# Editing a minibinder against an SCP2 domain-containing protein

The target was an SCP2 domain-containing protein from Eubacteriales, possibly one domain of it: MTYAEFFSEIKGKFMEADVSDISEHLAYQFNIVGEAEGIFYVEVKDGAICVEPYEYFDRDAMFTGKAETFMKIAAGKLDPVLAVTLQKLKVEGDIGKALRLKEFIDKKSNSDNES

The starting design was a 72-residue minibinder: SNVVLVSEKTKRIRIRNFRRLLPVMVKEKAKREGLSERDLEEMAERYLEAIEREDEYEKIEAIAKEVIRLLN

The predicted pose of the binder on its target:
């Protein structure tokens, strides 16, 4: 798997999130190590999500791991909290805001039930 | 078929990583469900103590999965 293939798939997953009711400005850096090595950021601002293959310097949290780890998390085969606990995923920065990211991904399919 | 063991150094790092996440998870679950933070902390600590006594990779992973499920 190349970085370009990995990034395209991960971006597709992030763009499925419904963040339209989020008023916070959140920024997350992702560092992919090993195969498909590279970086990207995810930003939530003004109820919109942006995913770009660049560094975000003043990010709230930063995640480091192998592409296969992120693919397993995206597929629902690995819980991201477990991944951090087992040293498969490194998180640096604001833990509360890192956990907010998990909420956005999990919430997308259920948000319509409350509006 | 051999059992995979986890070193004491690796266990210590994994417990430390979990302890970084635990306070935030406990507060959010307690707030969301109207539960006692102290009760959730005590429950989670029993699971961490079980991890400390365990040496097998798969058993440690199973204990970690369960406490994470209970706090989600």
């Amino acid at each position: 798997m190349t970085y370009a293939e990995f990034f395209s798939e991960i971006k597709g997953k992030f763009m499925e999130a419904d963040v339209s009711d989020i008023s916070e400005h959140l920024a997350y850096q992702f560092n992919i190590v090993g195969e498909a090595e590279g970086i990207f950021y995810v930003e939530v601002k003004d109820g919109a999500i942006c995913v770009e293959p660049y560094e975000y310097f003043d990010r709230d949290a930063m995640f480091t791991g192998k592409a296969e780890t992120f693919m397993k998390i995206a597929a629902g085969k690995l819980d991201p909290v477990l991944a951090v606990t087992l040293q498969k995923l490194k998180v640096e920065g604001d833990i509360g805001k890192a956990l907010r990211l998990k909420e956005f991904i999990d919430k997308k399919s259920n948000s319509d039930n409350e509006s | 078929s051999n059992v995979v063991l986890v070193s004491e150094k690796t266990k210590r790092i994994r417990i430390r990583n979990f302890r970084r996440l635990l306070p935030v998870m406990v507060k959010e679950k307690a707030k969301r469900e109207g539960l006692s933070e102290r009760d959730l902390e005590e429950m989670a600590e029993r699971y961490l103590e079980a991890i400390e006594r365990e040496d097998e990779y798969e058993k440690i992973e199973a204990i970690a999965k369960e406490v994470i499920r209970l706090l989600n």

The target's site combined helical residues (V81, L82, V84, T85, L86, I95, G96, L99 and K102) with strand residues V91 and E92 and loop residues D79, Q87 and K88. All target residues named here are numbered 79 or higher, so lower numbers belong to the binder.

The binder's first helix lay across the site, with I13 and R14 at Q87, F18 against T85, and L21, V24 and M25 among the aliphatic side chains. N17 and R20 hydrogen-bonded to the target's backbone. The third helix met V81, L82 and L86, and the terminal N72 reached D79.

Every structure here was predicted, and every verdict on binding was computed from those models rather than measured. Each step made one edit to the best design so far and was compared with it.

## Step 1: I68K

I68K was predicted to be harmful. In the third helix, I68 had rested against the target's V81 and L82, whereas the lysine variant could not be placed on the target reliably. A branched hydrocarbon suits these nonpolar neighbors, and lysine probably brought a charge to a spot that could not satisfy it. I68 was kept.

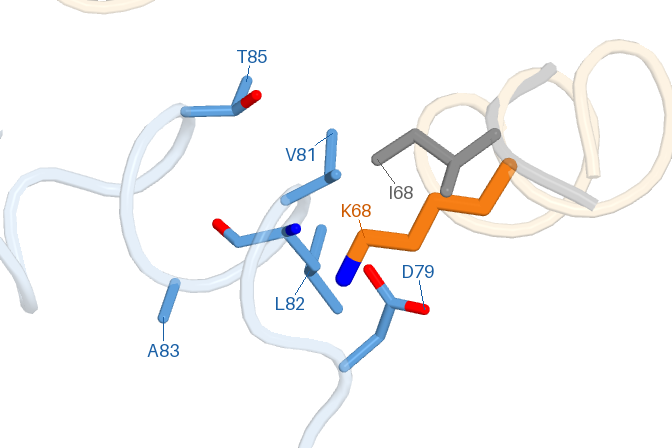
I68K near target D79, V81, L82, A83 and T85, with the variant laid onto the earlier design's pose, the old side chain gray, the new one orange and target residues blue. The close-ups each come from a single predicted structure, whose polar contacts are dashed; the text goes by what most predictions agree on, which may be fewer bonds.

## Step 2: N72G

The calculation was indifferent to N72G. The terminal asparagine had hydrogen-bonded to the target's D79, and glycine made no lasting contact. R14 also lost touch with Q87, and E61 with L86. These losses had little net effect, suggesting that the terminal hydrogen bond was dispensable. The edit was not adopted.

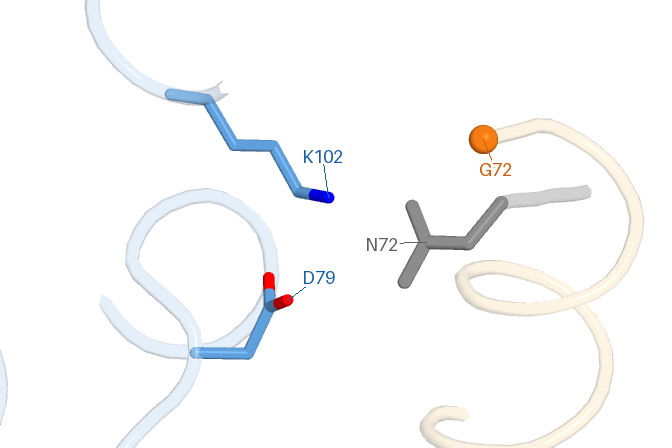
N72G with target residues D79 and K102.

## Step 3: F18T

F18T underperformed in silico. The phenyl ring in the first helix had covered the target's T85, and with threonine the modelled complex became uncertain. Threonine is smaller, more polar and less suited to a helix, any of which could have contributed. F18 stayed.

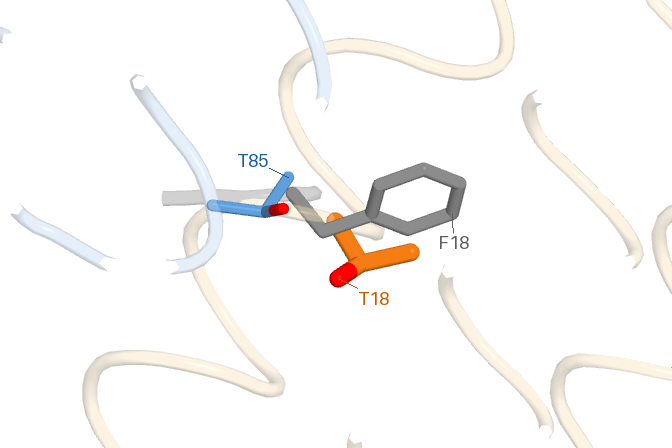
F18T beside target residue T85.

## Step 4: A64P

The calculation disfavored A64P. A64 had only grazed the target's L82, yet the proline variant had no dependable binding arrangement. Proline lacks a backbone amide hydrogen and tends to kink helices, so it may have distorted the third helix, which presented E61, K65 and I68 to the target. Alanine was retained.

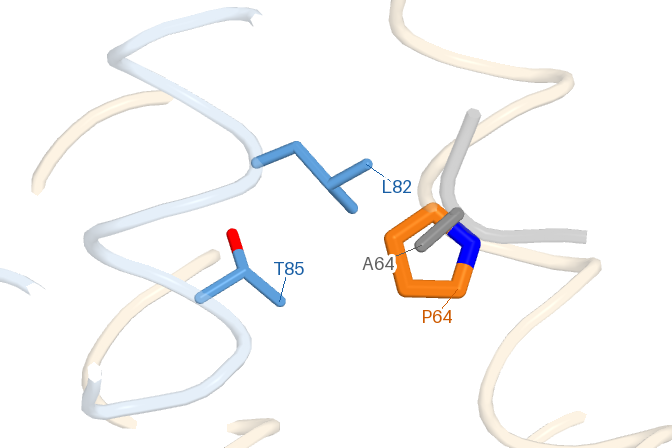
A64P with target residues L82 and T85.

## Step 5: E28L

E28L was predicted to be very helpful. E28, in the first helix, had placed a negative charge close to the target's E103. Leucine removed that pairing and settled against L99, while the binder's R32 gained a salt bridge with E103.

Relief of repulsion, new nonpolar contact and the salt bridge could all have helped, and this step alone could not separate them. The variant became the best design so far.

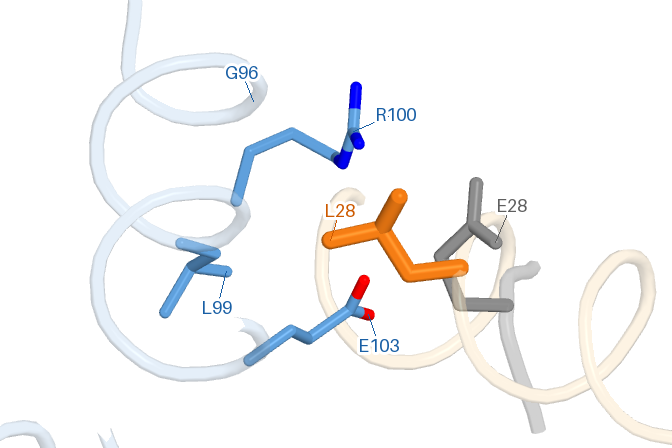
E28L with target residues G96, L99, R100 and E103.

## Step 6: L21F

L21F outperformed its parent in silico. In that design, L21 in the first helix touched the target's V81 and V84. Phenylalanine kept both and extended to I95 and L99, apparently bridging the two sides of a hydrophobic patch with its broad ring.

N17 gained contact with V84, but V24 left I95, L28 left L99, and the R32 salt bridge disappeared. Fuller coverage from position 21 seems to have outweighed those losses. L21F was carried forward alongside E28L.

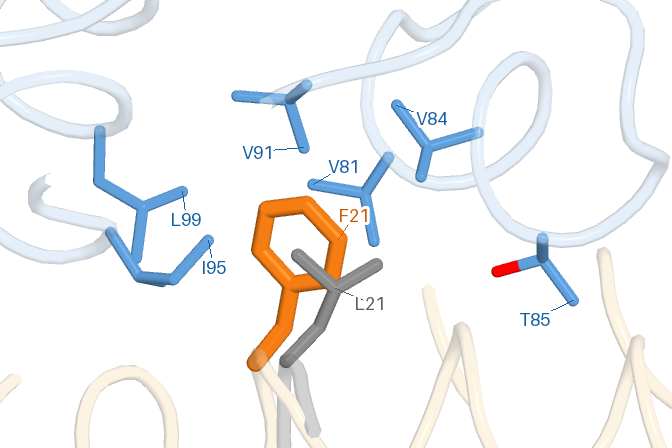
L21F among target residues V81, V84, T85, V91, I95 and L99.

## Step 7: F18I

F18I was strongly disfavored by the calculation. Isoleucine still touched the target's T85, as phenylalanine had, but R14 lost its hydrogen bond to Q87 and M25 lost contact with V81. Hydrophobicity alone thus appeared insufficient here. The ring's size and shape may have helped seat the surrounding helix, and F18 remained.

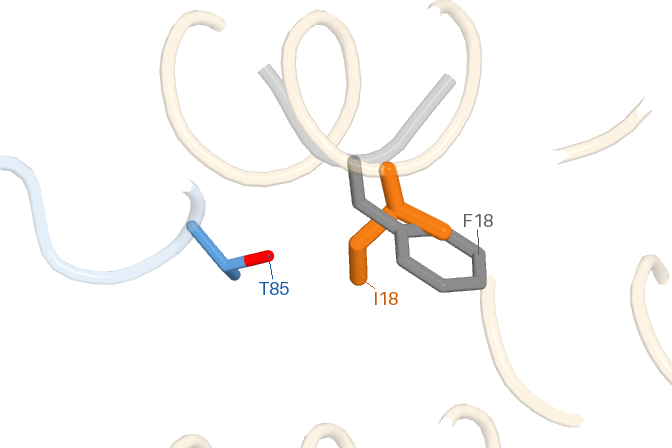
F18I next to target residue T85.

## Step 8: N72Q

N72Q was predicted to be harmless, though no improvement. By now N72 hydrogen-bonded to both D79 and K102 on the target, and the longer glutamine kept only the bond to D79. As with glycine, the result suggested that these polar contacts at the chain's end mattered little. N72 was left in place.

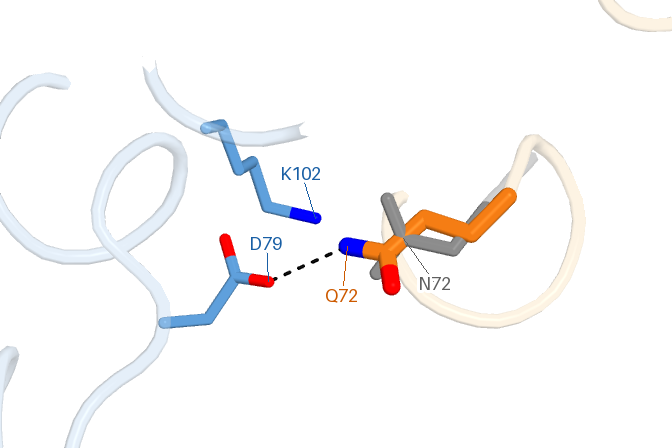
N72Q with target residues D79 and K102.

## Step 9: V24Y

In silico, V24Y performed about as well as the best design so far. V24, in the first helix, lay against the target's G96 and L99, and tyrosine added I95. There was room for the ring, but the extra contact brought no clear benefit, perhaps because F21 already covered I95. Valine was kept.

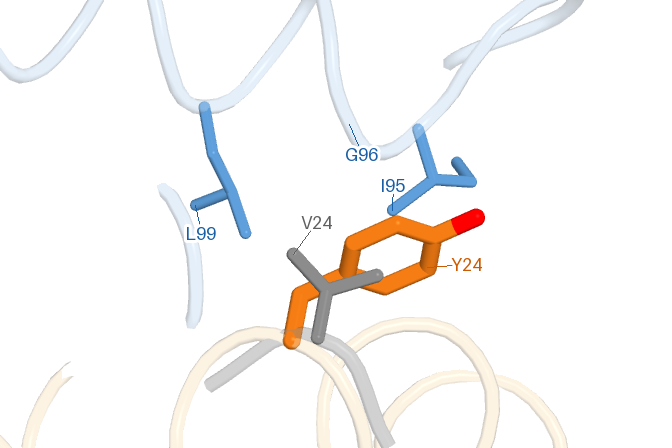
V24Y with target residues I95, G96 and L99.

## Step 10: R20E

R20E was predicted to be very harmful. From the first helix, R20 had hydrogen-bonded to the backbone of the target's V91 and leaned against V91 and I95. With glutamate, the prediction gave no trustworthy placement of the binder.

Arginine offers a long hydrocarbon stem and a tip that can donate hydrogen bonds to backbone carbonyls. Glutamate is shorter, cannot normally donate such bonds, and might have been repelled by the nearby E92. The edit was discarded.

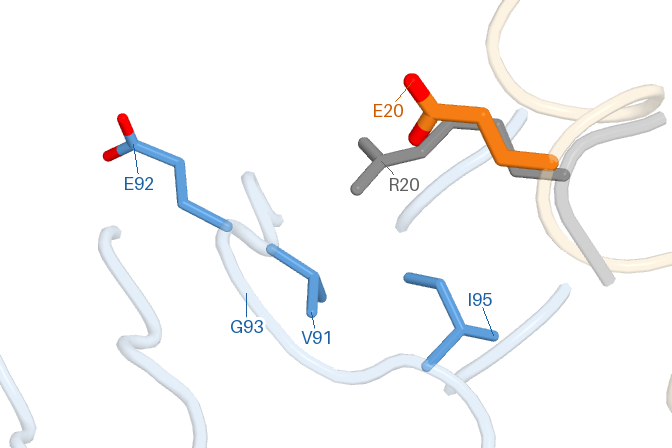
R20E with target residues V91, E92, G93 and I95.

## Step 11: I13Y

The calculation came out heavily against I13Y. Both isoleucine and tyrosine touched the target's Q87 from the first helix, and the only contact lost was between N17 and T85. A bulky, rigid ring may have nudged the helix out of position, although the contacts did not explain so large a drop. I13 stayed.

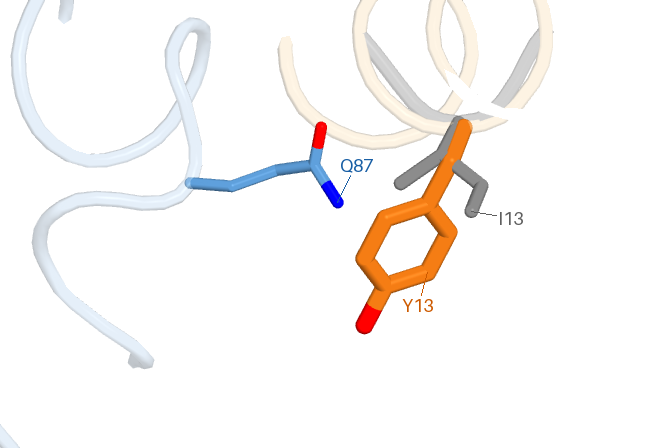
I13Y beside target residue Q87.

## Step 12: F21M

F21M underperformed by a wide margin in silico. Methionine kept the target's V81 and V84 but gave up I95 and L99. V24 and L28 regained contact with those residues, respectively, while N17 lost T85. The neighbors apparently could not substitute for a ring spanning the patch, so F21 was retained.

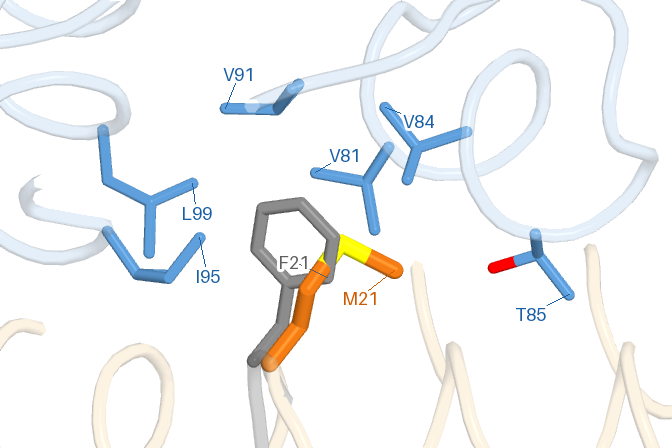
F21M among target residues V81, V84, T85, V91, I95 and L99.

## Step 13: F21W

The calculation strongly disfavored F21W. Tryptophan preserved phenylalanine's contacts with V81, V84, I95 and L99 and also reached V91, so lost contacts could not explain the outcome. The larger indole may have crowded the patch or buried its polar NH without a partner. Touching more of the target did not ensure a better fit, and phenylalanine stayed.

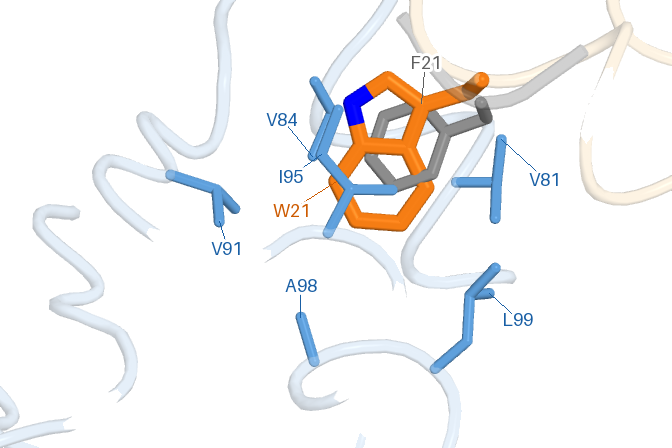
F21W among target residues V81, V84, V91, I95, A98 and L99.

## Step 14: F21V

F21V was predicted to do considerable harm. Of the target residues phenylalanine had touched, valine reached only V81. V24 and L28 again picked up I95 and L99, but R14 lost its hydrogen bond to Q87, R20 left I95, and E61 left L86.

Together, the variants suggested a narrow preference for shape: valine, leucine and methionine covered too little, while tryptophan was probably too large. F21 remained.

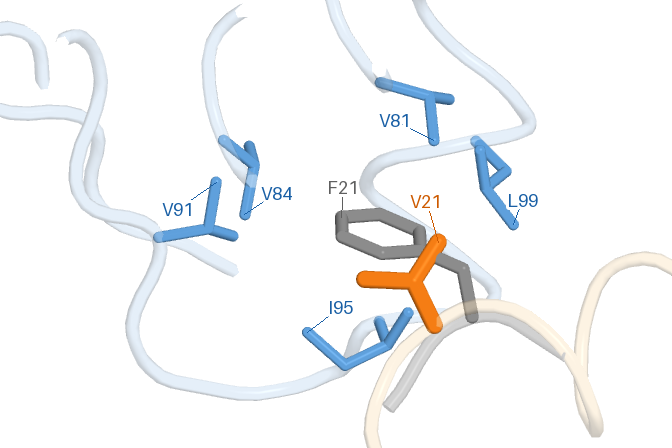
F21V among target residues V81, V84, V91, I95 and L99.

## Step 15: R14Y

R14Y was favored by the calculation. R14, in the first helix, had lain along the target's T85, L86 and Q87 and hydrogen-bonded to Q87. Tyrosine touched the same residues without that bond, while N17 gained a hydrogen bond to the backbone of T85.

A flat ring may have covered this stretch better than a flexible, charged chain, and may have helped N17 settle. R14Y joined L21F and E28L in the best design so far.

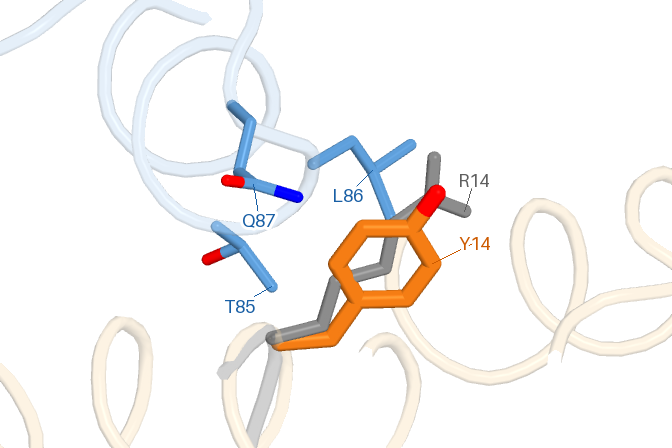
R14Y with target residues T85, L86 and Q87.

## Step 16: F18M

F18M underperformed the updated design in silico. Methionine maintained the contact with the target's T85, while V91 gained contact with F21 and lost it with R20. That exchange did not clearly explain the decline, but a flexible chain may have covered T85 less effectively than a ring. F18 was kept.

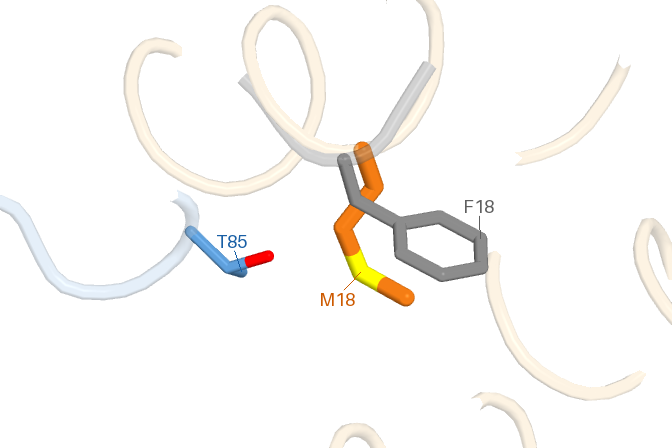
F18M beside target residue T85.

## Step 17: F18S

The calculation judged F18S very harmful. With serine replacing the ring over the target's T85, the binder's position became unreliable. Both small polar replacements at this position had unsettled the prediction, and both nonpolar ones had kept the contact but still fallen short. That pattern pointed to a need for phenylalanine's bulk and shape, so it stayed.

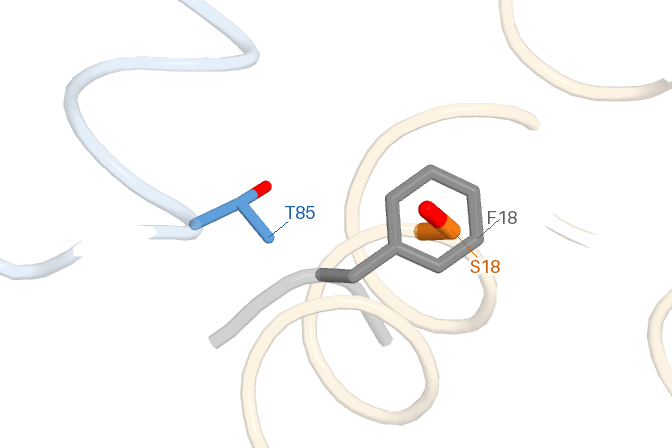
F18S next to target residue T85.

## Step 18: L28Q

L28Q made no appreciable difference in silico. L28 no longer had a consistent target contact, and glutamine only brushed E103. Since a neutral polar residue now served as well as leucine, the earlier gain from E28L may have come largely from removing the negative charge, though the surrounding design had changed since then. L28 was retained.

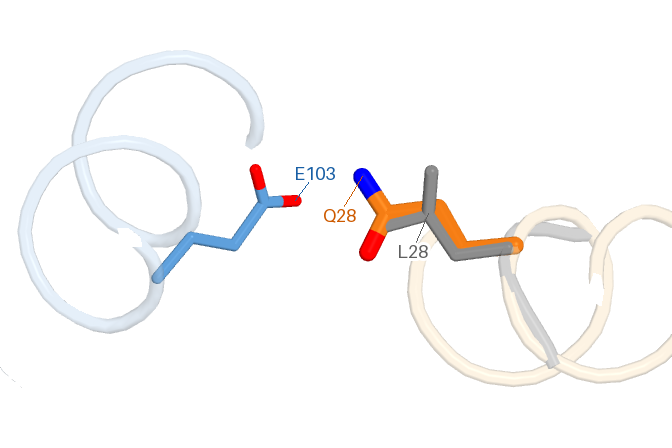
L28Q near target residue E103.

## Step 19: I13K

I13K was predicted to be harmless, without offering a gain. Lysine touched the target's Q87 just as isoleucine had. Its flexible stem could presumably provide that contact while leaving the charge in solvent, an adjustment that tyrosine's ring may have been unable to make. I13 was kept.

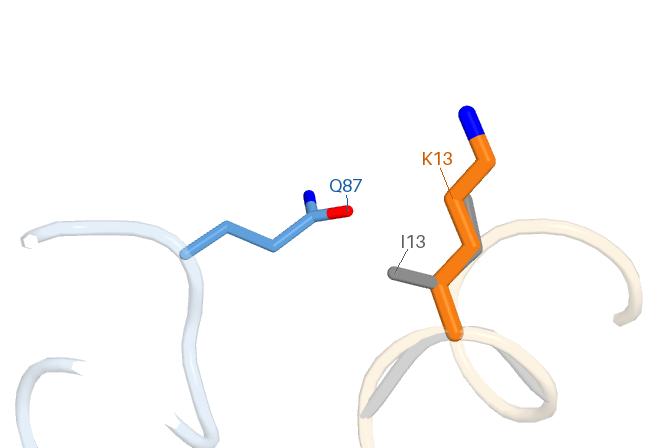
I13K beside target residue Q87.

## The resulting design

The best design overall carried R14Y, L21F and E28L: SNVVLVSEKTKRIYIRNFRRFLPVMVKLKAKREGLSERDLEEMAERYLEAIEREDEYEKIEAIAKEVIRLLN

It far outperformed the starting design in silico, and its interface was predicted with confidence. The first helix supplied the edited side chains and the hydrogen bonds to the target's backbone. The third helix retained its contacts with V81, L82 and L86, and its Y57 hydrogen-bonded to the target's K88.

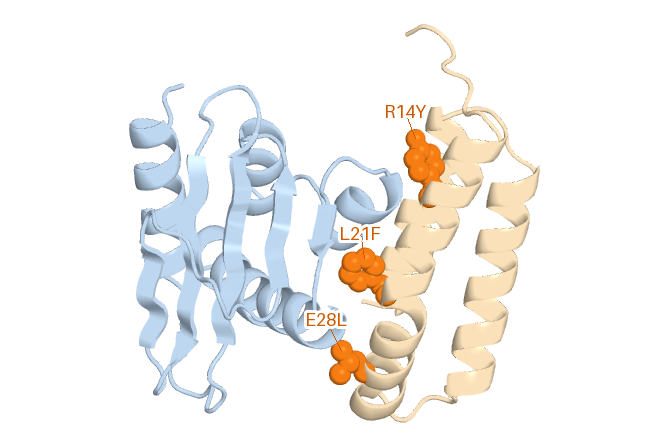
The final complex, with the target pale blue, the binder pale orange and the side chains that differ from the start shown as orange spheres.

## What this target wants from a binder

The predictions favored nonpolar side chains of the right shape along the binder's first helix: phenylalanine at 21 to span the target's V81, V84, I95 and L99, phenylalanine at 18 over T85, and tyrosine at 14 along T85, L86 and Q87. They also favored keeping isoleucine at 68 against V81 and L82, and arginine at 20 to reach the backbone of V91. N17 bonded to the backbone of V84 and T85, although no edit tested its importance.

Near the target's E103, the calculation preferred an uncharged residue at 28, with leucine and glutamine comparable. It tolerated valine or tyrosine at 24, isoleucine or lysine at 13, and asparagine, glutamine or glycine at 72.

The changes predicted to be worth avoiding were glutamate at 20 or 28, lysine at 68, proline at 64, tyrosine at 13, smaller or nonaromatic residues at 18 and 21, and the larger tryptophan at 21.